# Ranking minibinder variants against a DUF4164 domain-containing protein

Target, from a DUF4164 domain-containing protein: MSNESSMSEAELNNRIRILEDNIRQLIEQAAAASGERNEARIADRLSQQNEELERLTRERDARSKK

Starting minibinder: SGVLDEAERTLREIEAGASPELRADIRRLQRMFREFRAAFEAGDPEADRLFEEVIYFGMDIMRKFPEAAHRLRLLLTNLLVYVIRAKRAARSQ

Folding the sequences together gives this model.
């Protein structure tokens, strides 16, 4: 349990939108990158950002159903 | 098992619940993914080009169909991480 339940709906939606945009940019960077150490860092960031997005999305969905 | 099996399963799940327009795009992505997978597992250098096509078309579907975006983003993320790490492991040899 994190601070998600104390966030306003607007703040939660804004954080989700920012994460979605960040992940889109990381996917594009990863698809364009080839043969560099940056690939590993991009993969790690992508994994981290996606985990956070999943957590926030679950919180948003939980609010809309309960 | 593995990331490639999970990607195919996710695409089948999206297809099953899809509107006709989304389903057509998902079926195309499934064909592209199967071609990529066959090339990747065979060590065919064509896999790099096919991978890029899978990623960019998947992103296009995410933009067109918000209802599929969550699952496709997860699929593409896991696929990218897997393929990047596999290529780096091969380079270390």
């Amino acid at each position: 349990m994190s601070n998600e339940s104390s966030m306003s709906e607007a703040e939660l939606n804004n954080r989700i939108r920012i994460l979605e945009d960040n992940i889109r940019q990381l996917i594009e960077q990863a698809a364009a990158a080839s043969g560099e150490r940056n690939e590993a860092r991009i993969a790690d960031r992508l994994s981290q950002q996606n985990e956070e997005l999943e957590r926030l999305t679950r919180e948003r969905d939980a609010r809309s159903k309960k | 098992s593995g990331v490639l099996d999970e990607a195919e399963r996710t695409l089948r799940e999206i297809e099953a619940g899809a509107s006709p327009e989304l389903r057509a795009d998902i079926r195309r992505l499934q064909r592209m993914f199967r071609e990529f997978r066959a090339a990747f597992e065979a060590g065919d250098p064509e896999a790099d080009r096919l991978f890029e096509e899978v990623i960019y078309f998947g992103m296009d579907i995410m933009r067109k169909f918000p209802e599929a975006a969550h699952r496709l983003r997860l699929l593409l993320t896991n696929l990218l991480v897997y393929v990047i790490r596999a290529k780096r492991a091969a380079r270390s040899q």

All structures and effects on binding are computational judgments of a predicted interface, not measurements.

## 1. M59W and R73T

Binder M59, on helix 3, lies against target R24, I27 and E28, while binder R73, on helix 4, touches target I23 and forms a salt bridge with target E20. What happens with M59W and R73T together?

The candidate ranks far lower than the starting design, which remains the incumbent. The binder cannot be placed reliably on the target. Threonine cannot make the salt bridge and tryptophan may be too bulky, so either change could be responsible.

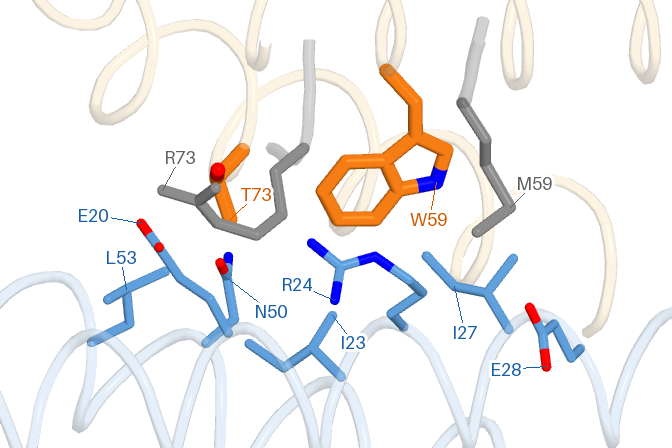
M59W and R73T near target E20, I23, R24, I27 and E28, with old side chains gray, new ones orange and target residues blue. Here and below, any dashes link polar atoms that lie close in one sampled model; the text counts only contacts that most of the models share.

## 2. I84F

On binder helix 4, I84 rests against target E39 and A43. How does the larger, aromatic side chain of I84F fare?

The modelled interface improves greatly, and this candidate becomes the incumbent. F84 keeps both contacts and also reaches target A30 and I42, suggesting that the ring fills space between the target's helices. Elsewhere, binder I55 now meets target A31, and binder K87 forms a salt bridge with target E39.

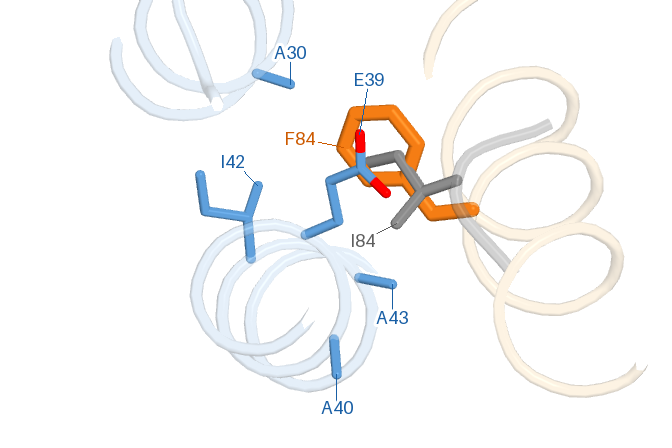
I84F among target A30, E39, I42 and A43.

## 3. F84T and R85L

Binder F84 touches target A30, E39, I42 and A43, and its neighbor R85 pairs with the negative charge of target D44. What do F84T and R85L do?

They are predicted to impair binding severely. No dependable arrangement of the complex emerges, plausibly because a broad nonpolar surface and a salt bridge disappear at once.

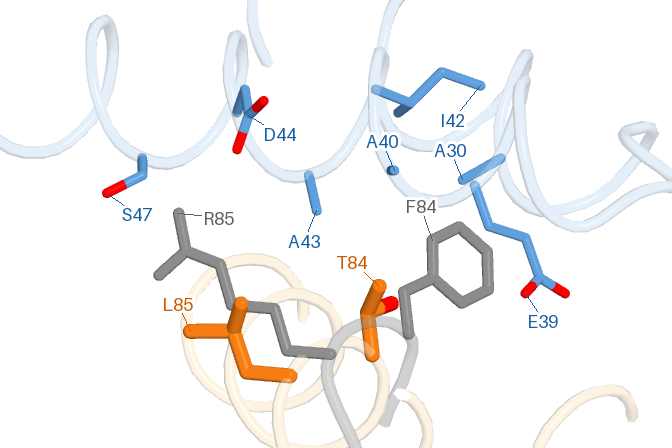
F84T and R85L beside target A30, E39, I42, A43 and D44.

## 4. M59A

What follows when M59A shortens the binder methionine lying along target R24, I27 and E28?

The ranking is essentially unchanged, and the incumbent keeps M59. Alanine only grazes target I27 and E28, so methionine's more extensive contact appears to bring little net benefit.

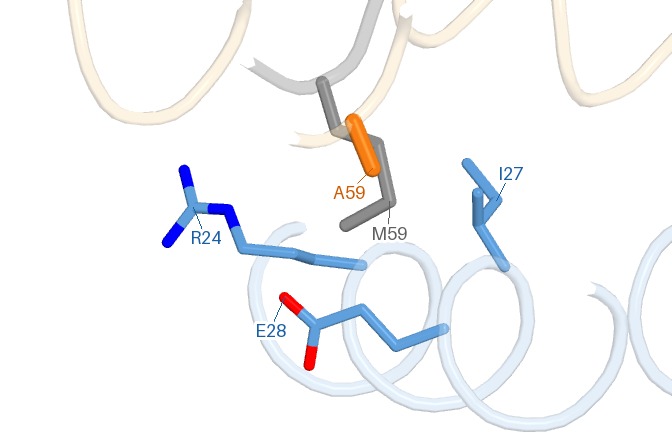
M59A opposite target R24, I27 and E28.

## 5. I55Y and Y56M

Neighbors I55 and Y56 on binder helix 3 both contact target A31. How does the design respond to I55Y with Y56M, which shifts the aromatic ring one position earlier?

The calculation strongly disfavors the pair and leaves the binder's placement uncertain. Tyrosine may not fit where isoleucine does, but there are no trustworthy contacts to show which change matters.

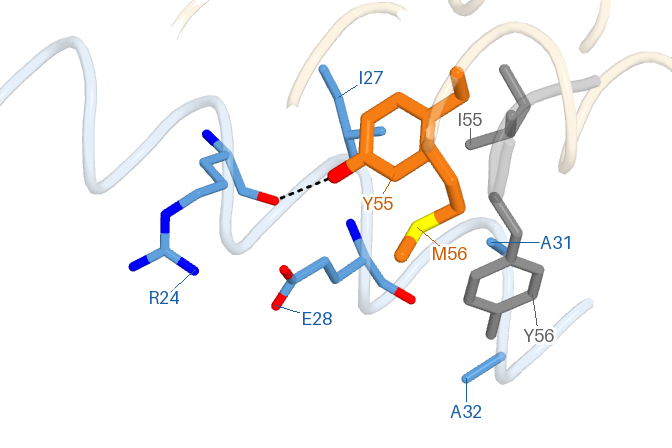
I55Y and Y56M near target I27, A31 and A32.

## 6. V81W

From binder helix 4, V81 nestles against target A43, L46 and S47. What is the effect of V81W?

This single change is computed to be highly unfavorable, with no convincing model of the complex. Valine already sits close to the target helix, so the much larger indole ring probably keeps the two surfaces from meeting.

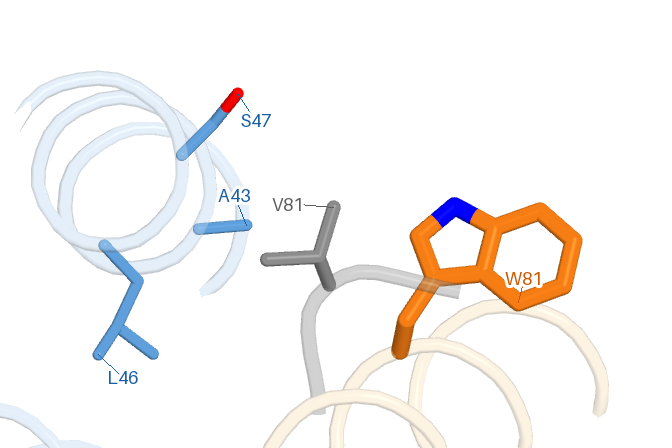
V81W facing target A43, L46 and S47.

## 7. R73A and V81I

Binder R73 contacts target E20 and I23, and binder V81 contacts target A43, L46 and S47. Where does a candidate with R73A and V81I rank?

It ranks far below the incumbent. A73 loses the salt bridge and merely brushes target I27, while I81 keeps target L46 and S47 but loses A43. These losses seem to outweigh a new salt bridge between binder R91 and target E36, though their shares cannot be separated.

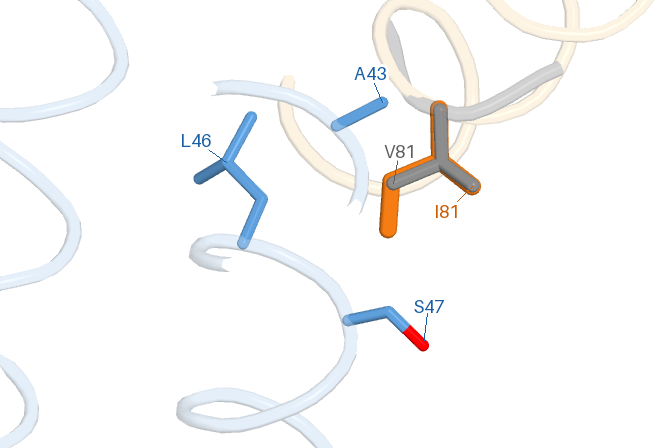
V81I alongside target A43, L46 and S47.

## 8. M62D and L74W

M62 on binder helix 3 has no consistent partner on the target, and L74 on helix 4 only skims target N50 and E54. What comes of M62D with L74W?

The modelled interface deteriorates. Yet D62 gains a salt bridge with target R24, W74 hydrogen-bonds to target E54, and binder R73 now leans on target R24. These contacts do not explain the result, although exposed polar pairs often gain little over contact with water.

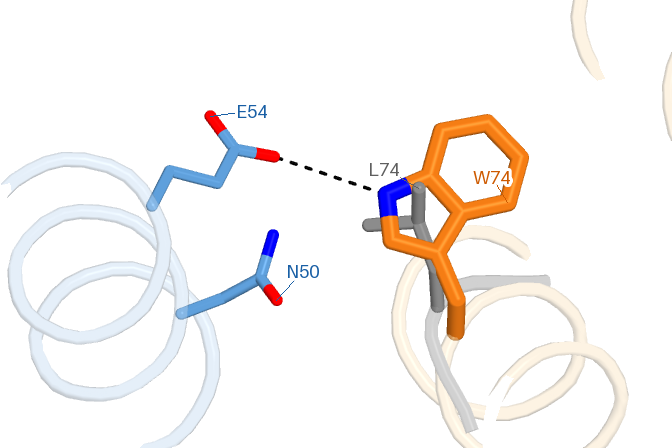
L74W next to target N50 and E54.

## 9. T77F

T77 on binder helix 4 sits against target L46 and N50. What does a phenyl ring do here, in T77F?

Predicted binding is badly impaired, and the binder finds no reliable position. As with its neighbor V81 one turn away, the likely reason is that the target leaves too little room for a ring.

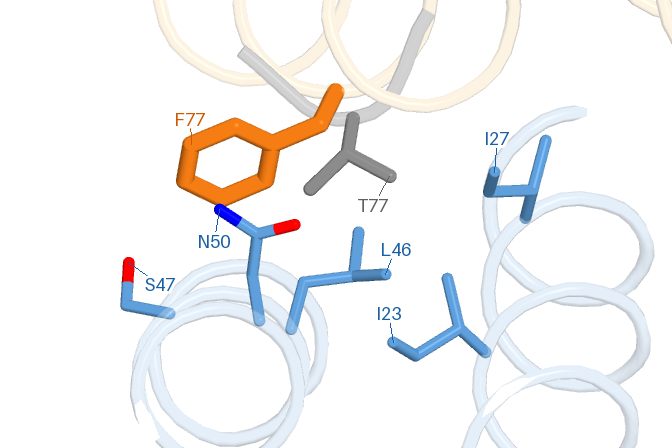
T77F amid target I23, I27, L46, S47 and N50.

## 10. R73H and S92D

Binder R73 touches target I23 and pairs with target E20, whereas S92, at the end of binder helix 4, makes no lasting contact. How do R73H and S92D compare with the incumbent?

They rank much lower, and the geometry of the complex is unresolved. Histidine is shorter than arginine and mostly neutral, so it probably cannot sustain the salt bridge. A cost from D92 is also possible.

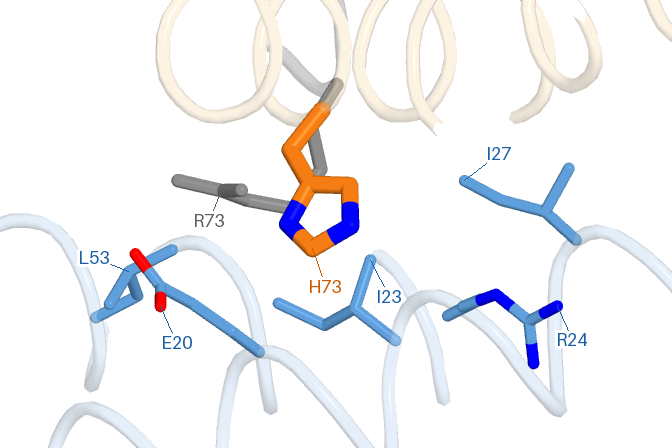
R73H near target E20, I23, R24 and I27.

## 11. R85N

R85N replaces the binder arginine that forms a salt bridge with target D44. How does a shorter, neutral amide fare?

The calculation disfavors it. N85 makes only glancing contact with target A43, and binder V81 loses its contact with target S47. Because the change stands alone, it suggests that arginine's reach and charge are useful here.

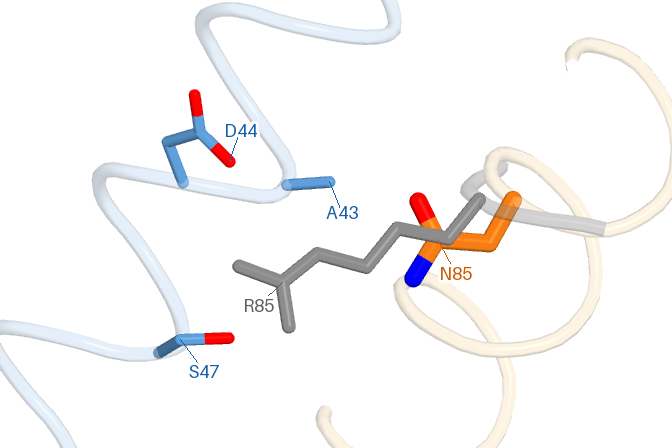
R85N opposite target A43, D44 and S47.

## 12. F84L and R91A

Binder F84 meets target A30, E39, I42 and A43. Further along helix 4, R91 lies against target E36 and forms a salt bridge with target E39. What results from F84L with R91A?

The combination is computed to be very unfavorable and yields no credible bound arrangement. Leucine may cover the patch less fully than phenylalanine, and alanine removes a positive charge beside acidic residues. Neither effect is isolated.

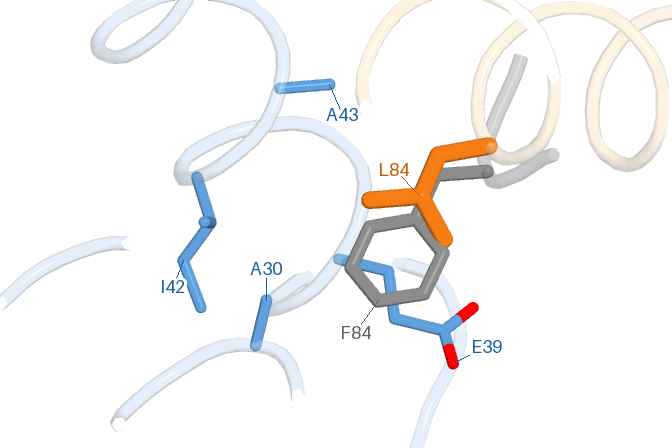
F84L among target A30, E39, I42 and A43.

## 13. N78Q and R88K

On binder helix 4, N78 lightly touches target N50, and R88 rests on target A40. What do the conservative changes N78Q and R88K bring?

Predicted binding holds about level, and neither is carried forward. Q78 grazes target E54, K88 grazes target E36 and A40, and binder R91 gains a salt bridge with target E36. Both positions seem to tolerate chemically similar replacements.

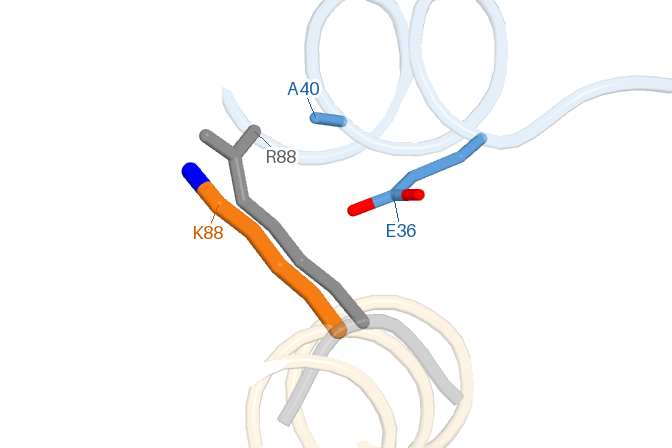
R88K beside target E36 and A40.

## 14. M62R and K87E

Binder M62 lacks a regular target contact, while K87 on helix 4 forms a salt bridge with target E39. How does the interface respond to M62R and K87E?

It deteriorates sharply in the model, and the binder's location becomes doubtful. K87E would replace attraction to target E39 with repulsion, a plausible cause, although R62 might also be repelled by target R24.

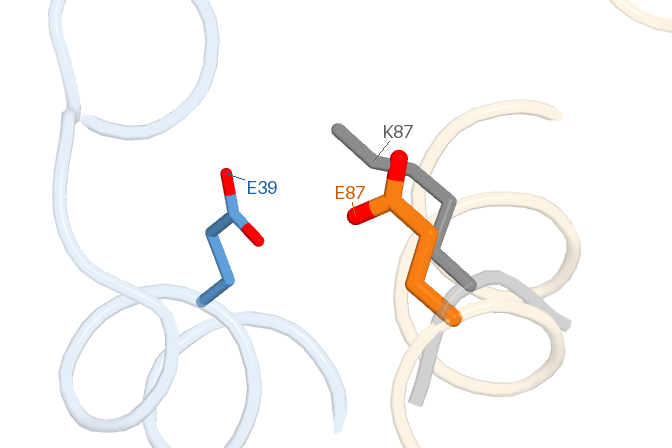
K87E next to target E39.

## 15. F84Y and R88P

F84Y adds a hydroxyl to the binder ring that contacts target A30, E39, I42 and A43, and R88P replaces the arginine lying on target A40. Where does this pair land?

It ranks lower than the incumbent. Y84 hydrogen-bonds to the backbone of target A30 but loses target I42. P88 makes no persistent contact, and binder R91 lets go of target E36 and E39. Proline may distort the end of helix 4, though the tyrosine could also contribute.

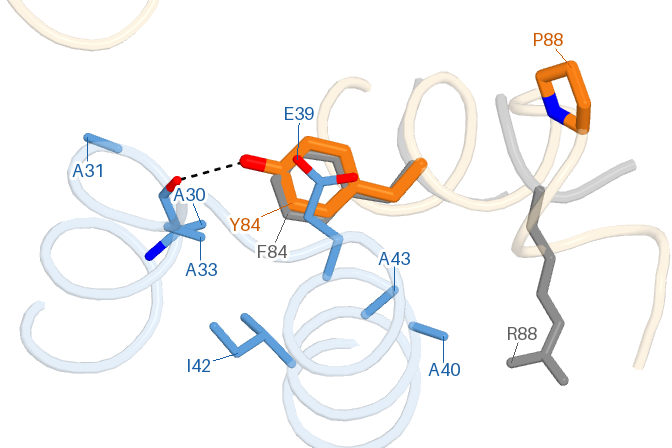
F84Y and R88P near target A30, E39, A40, I42 and A43.

## 16. M59L and H70D

Binder M59 runs along target R24, I27 and E28, and H70 on helix 4 has no stable target contact. What happens with M59L and H70D?

The pair is predicted to improve binding, and both changes enter the incumbent. L59 retains target I27 and E28, and binder Y56 gains a hydrogen bond to the backbone of target A31. D70 sits near the like charge of target E20, which offers no obvious benefit. The less flexible leucine may seat helix 3 better, but neither change can be credited alone.

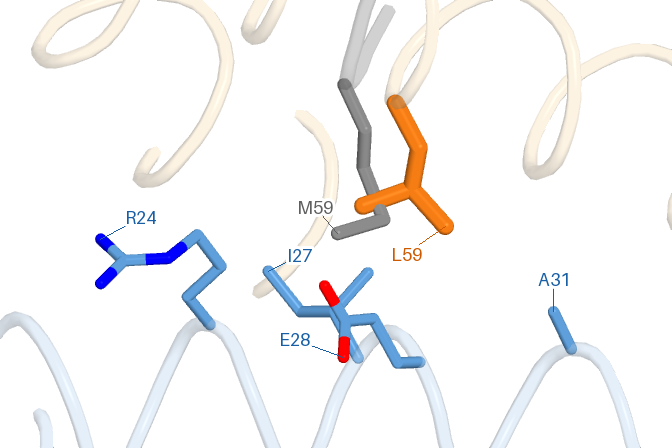
M59L facing target R24, I27, E28 and A31.

## 17. E52S and L80T

E52 on binder helix 3 does not consistently touch the target, while L80 on helix 4 contacts target I27, A30 and L46. How do the smaller side chains of E52S and L80T fare?

The calculation favors them, making this candidate the incumbent. S52 lies against target A31 and hydrogen-bonds to its backbone, while binder Y56 loses its own bond there. T80 keeps only target L46, and binder I55 now reaches target I27. Together, the changes may let helix 3 settle more closely.

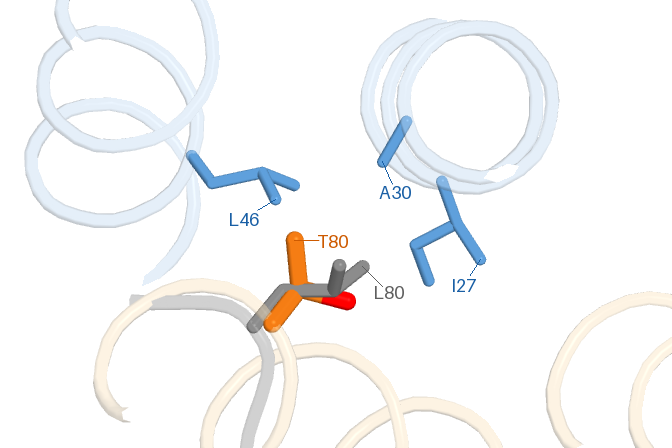
L80T beside target I27, A30 and L46.

## 18. Y56F and T77H

Binder Y56 touches target A31, and binder T77 meets target L46 and N50. What is the effect of Y56F with T77H?

The candidate ranks far lower. F56 contacts target A31 and A32, H77 adds a hydrogen bond to the backbone of target L46, and binder R85 gains one to target S47. However, packing is lost between binder S52 and target A31, and between binder V81 and target A43. The histidine ring may wedge the surfaces apart, consistent with T77F, though Y56F cannot be excluded.

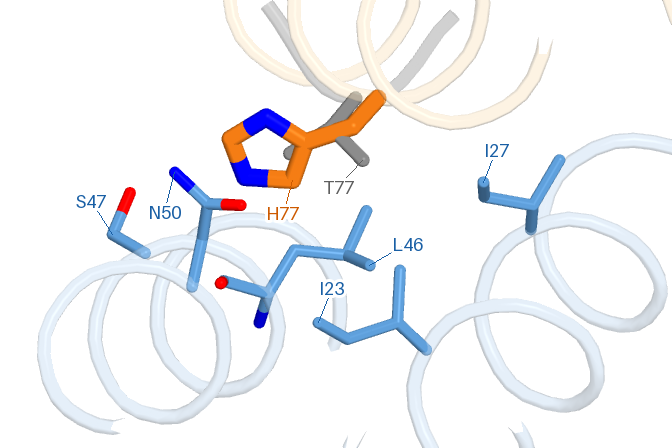
T77H amid target I23, I27, L46, S47 and N50.

## 19. F51T and F84W

F51 on binder helix 3 just reaches target A30, while binder F84 spans target A30, E39, I42 and A43. What follows from F51T and F84W?

A large loss of binding is predicted. T51 has no sustained target contact, and W84 trades target A30 and I42 for A40. Binder S52 and V81 lose their packing against target A31 and A43, respectively, and binder R85 loses its salt bridge. Tryptophan may be too large for the site, and F51T could also loosen the binder's own fold.

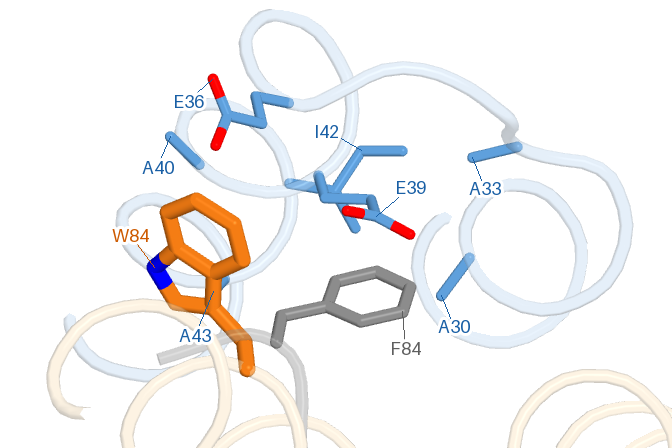
F84W among target A30, E39, A40, I42 and A43.

## The resulting design and its lessons

Candidate 17 is the best overall. It carries E52S, M59L, H70D, L80T and I84F, ranks far above the start and has a confidently predicted interface.

Its sequence: SGVLDEAERTLREIEAGASPELRADIRRLQRMFREFRAAFEAGDPEADRLFSEVIYFGLDIMRKFPEAADRLRLLLTNLTVYVFRAKRAARSQ

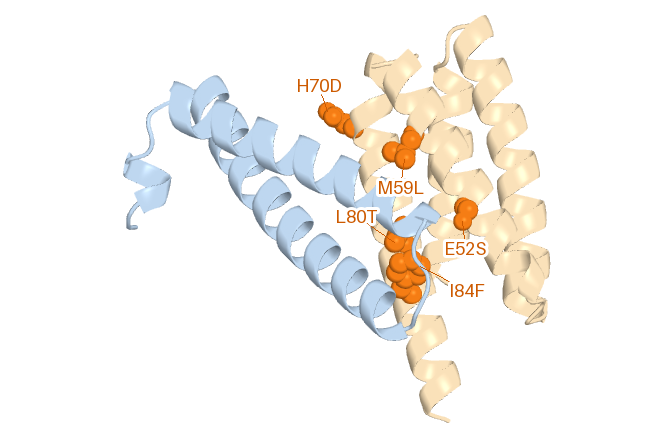
The whole final complex, with the target pale blue, the binder pale orange and side chains that differ from the start as orange spheres.

The predictions most clearly favor phenylalanine at binder position 84, spanning target A30, E39, I42 and A43. Threonine, leucine, tyrosine and tryptophan all rank lower there, although each comes with a second change. Along the same helix, the calculation prefers compact side chains, as in T77, T80 and V81, against target L46 and its neighbors.

Around this center, the favored designs offer positive charges to the target's acids: binder R73 to target E20, binder R85 to target D44, and binder K87 and R91 to target E39. Only R85 is tested alone. On helix 3, they place a small hydrogen-bonding S52 and the largely nonpolar I55, Y56 and L59 against the target stretch from I27 to A31, with position 59 also tolerating alanine.

The predictions argue against rings at binder positions 77 and 81, against removing or reversing those positive charges and, more tentatively, against proline at 88. They favor a close fit between the helices over extra hydrogen bonds that come at its expense.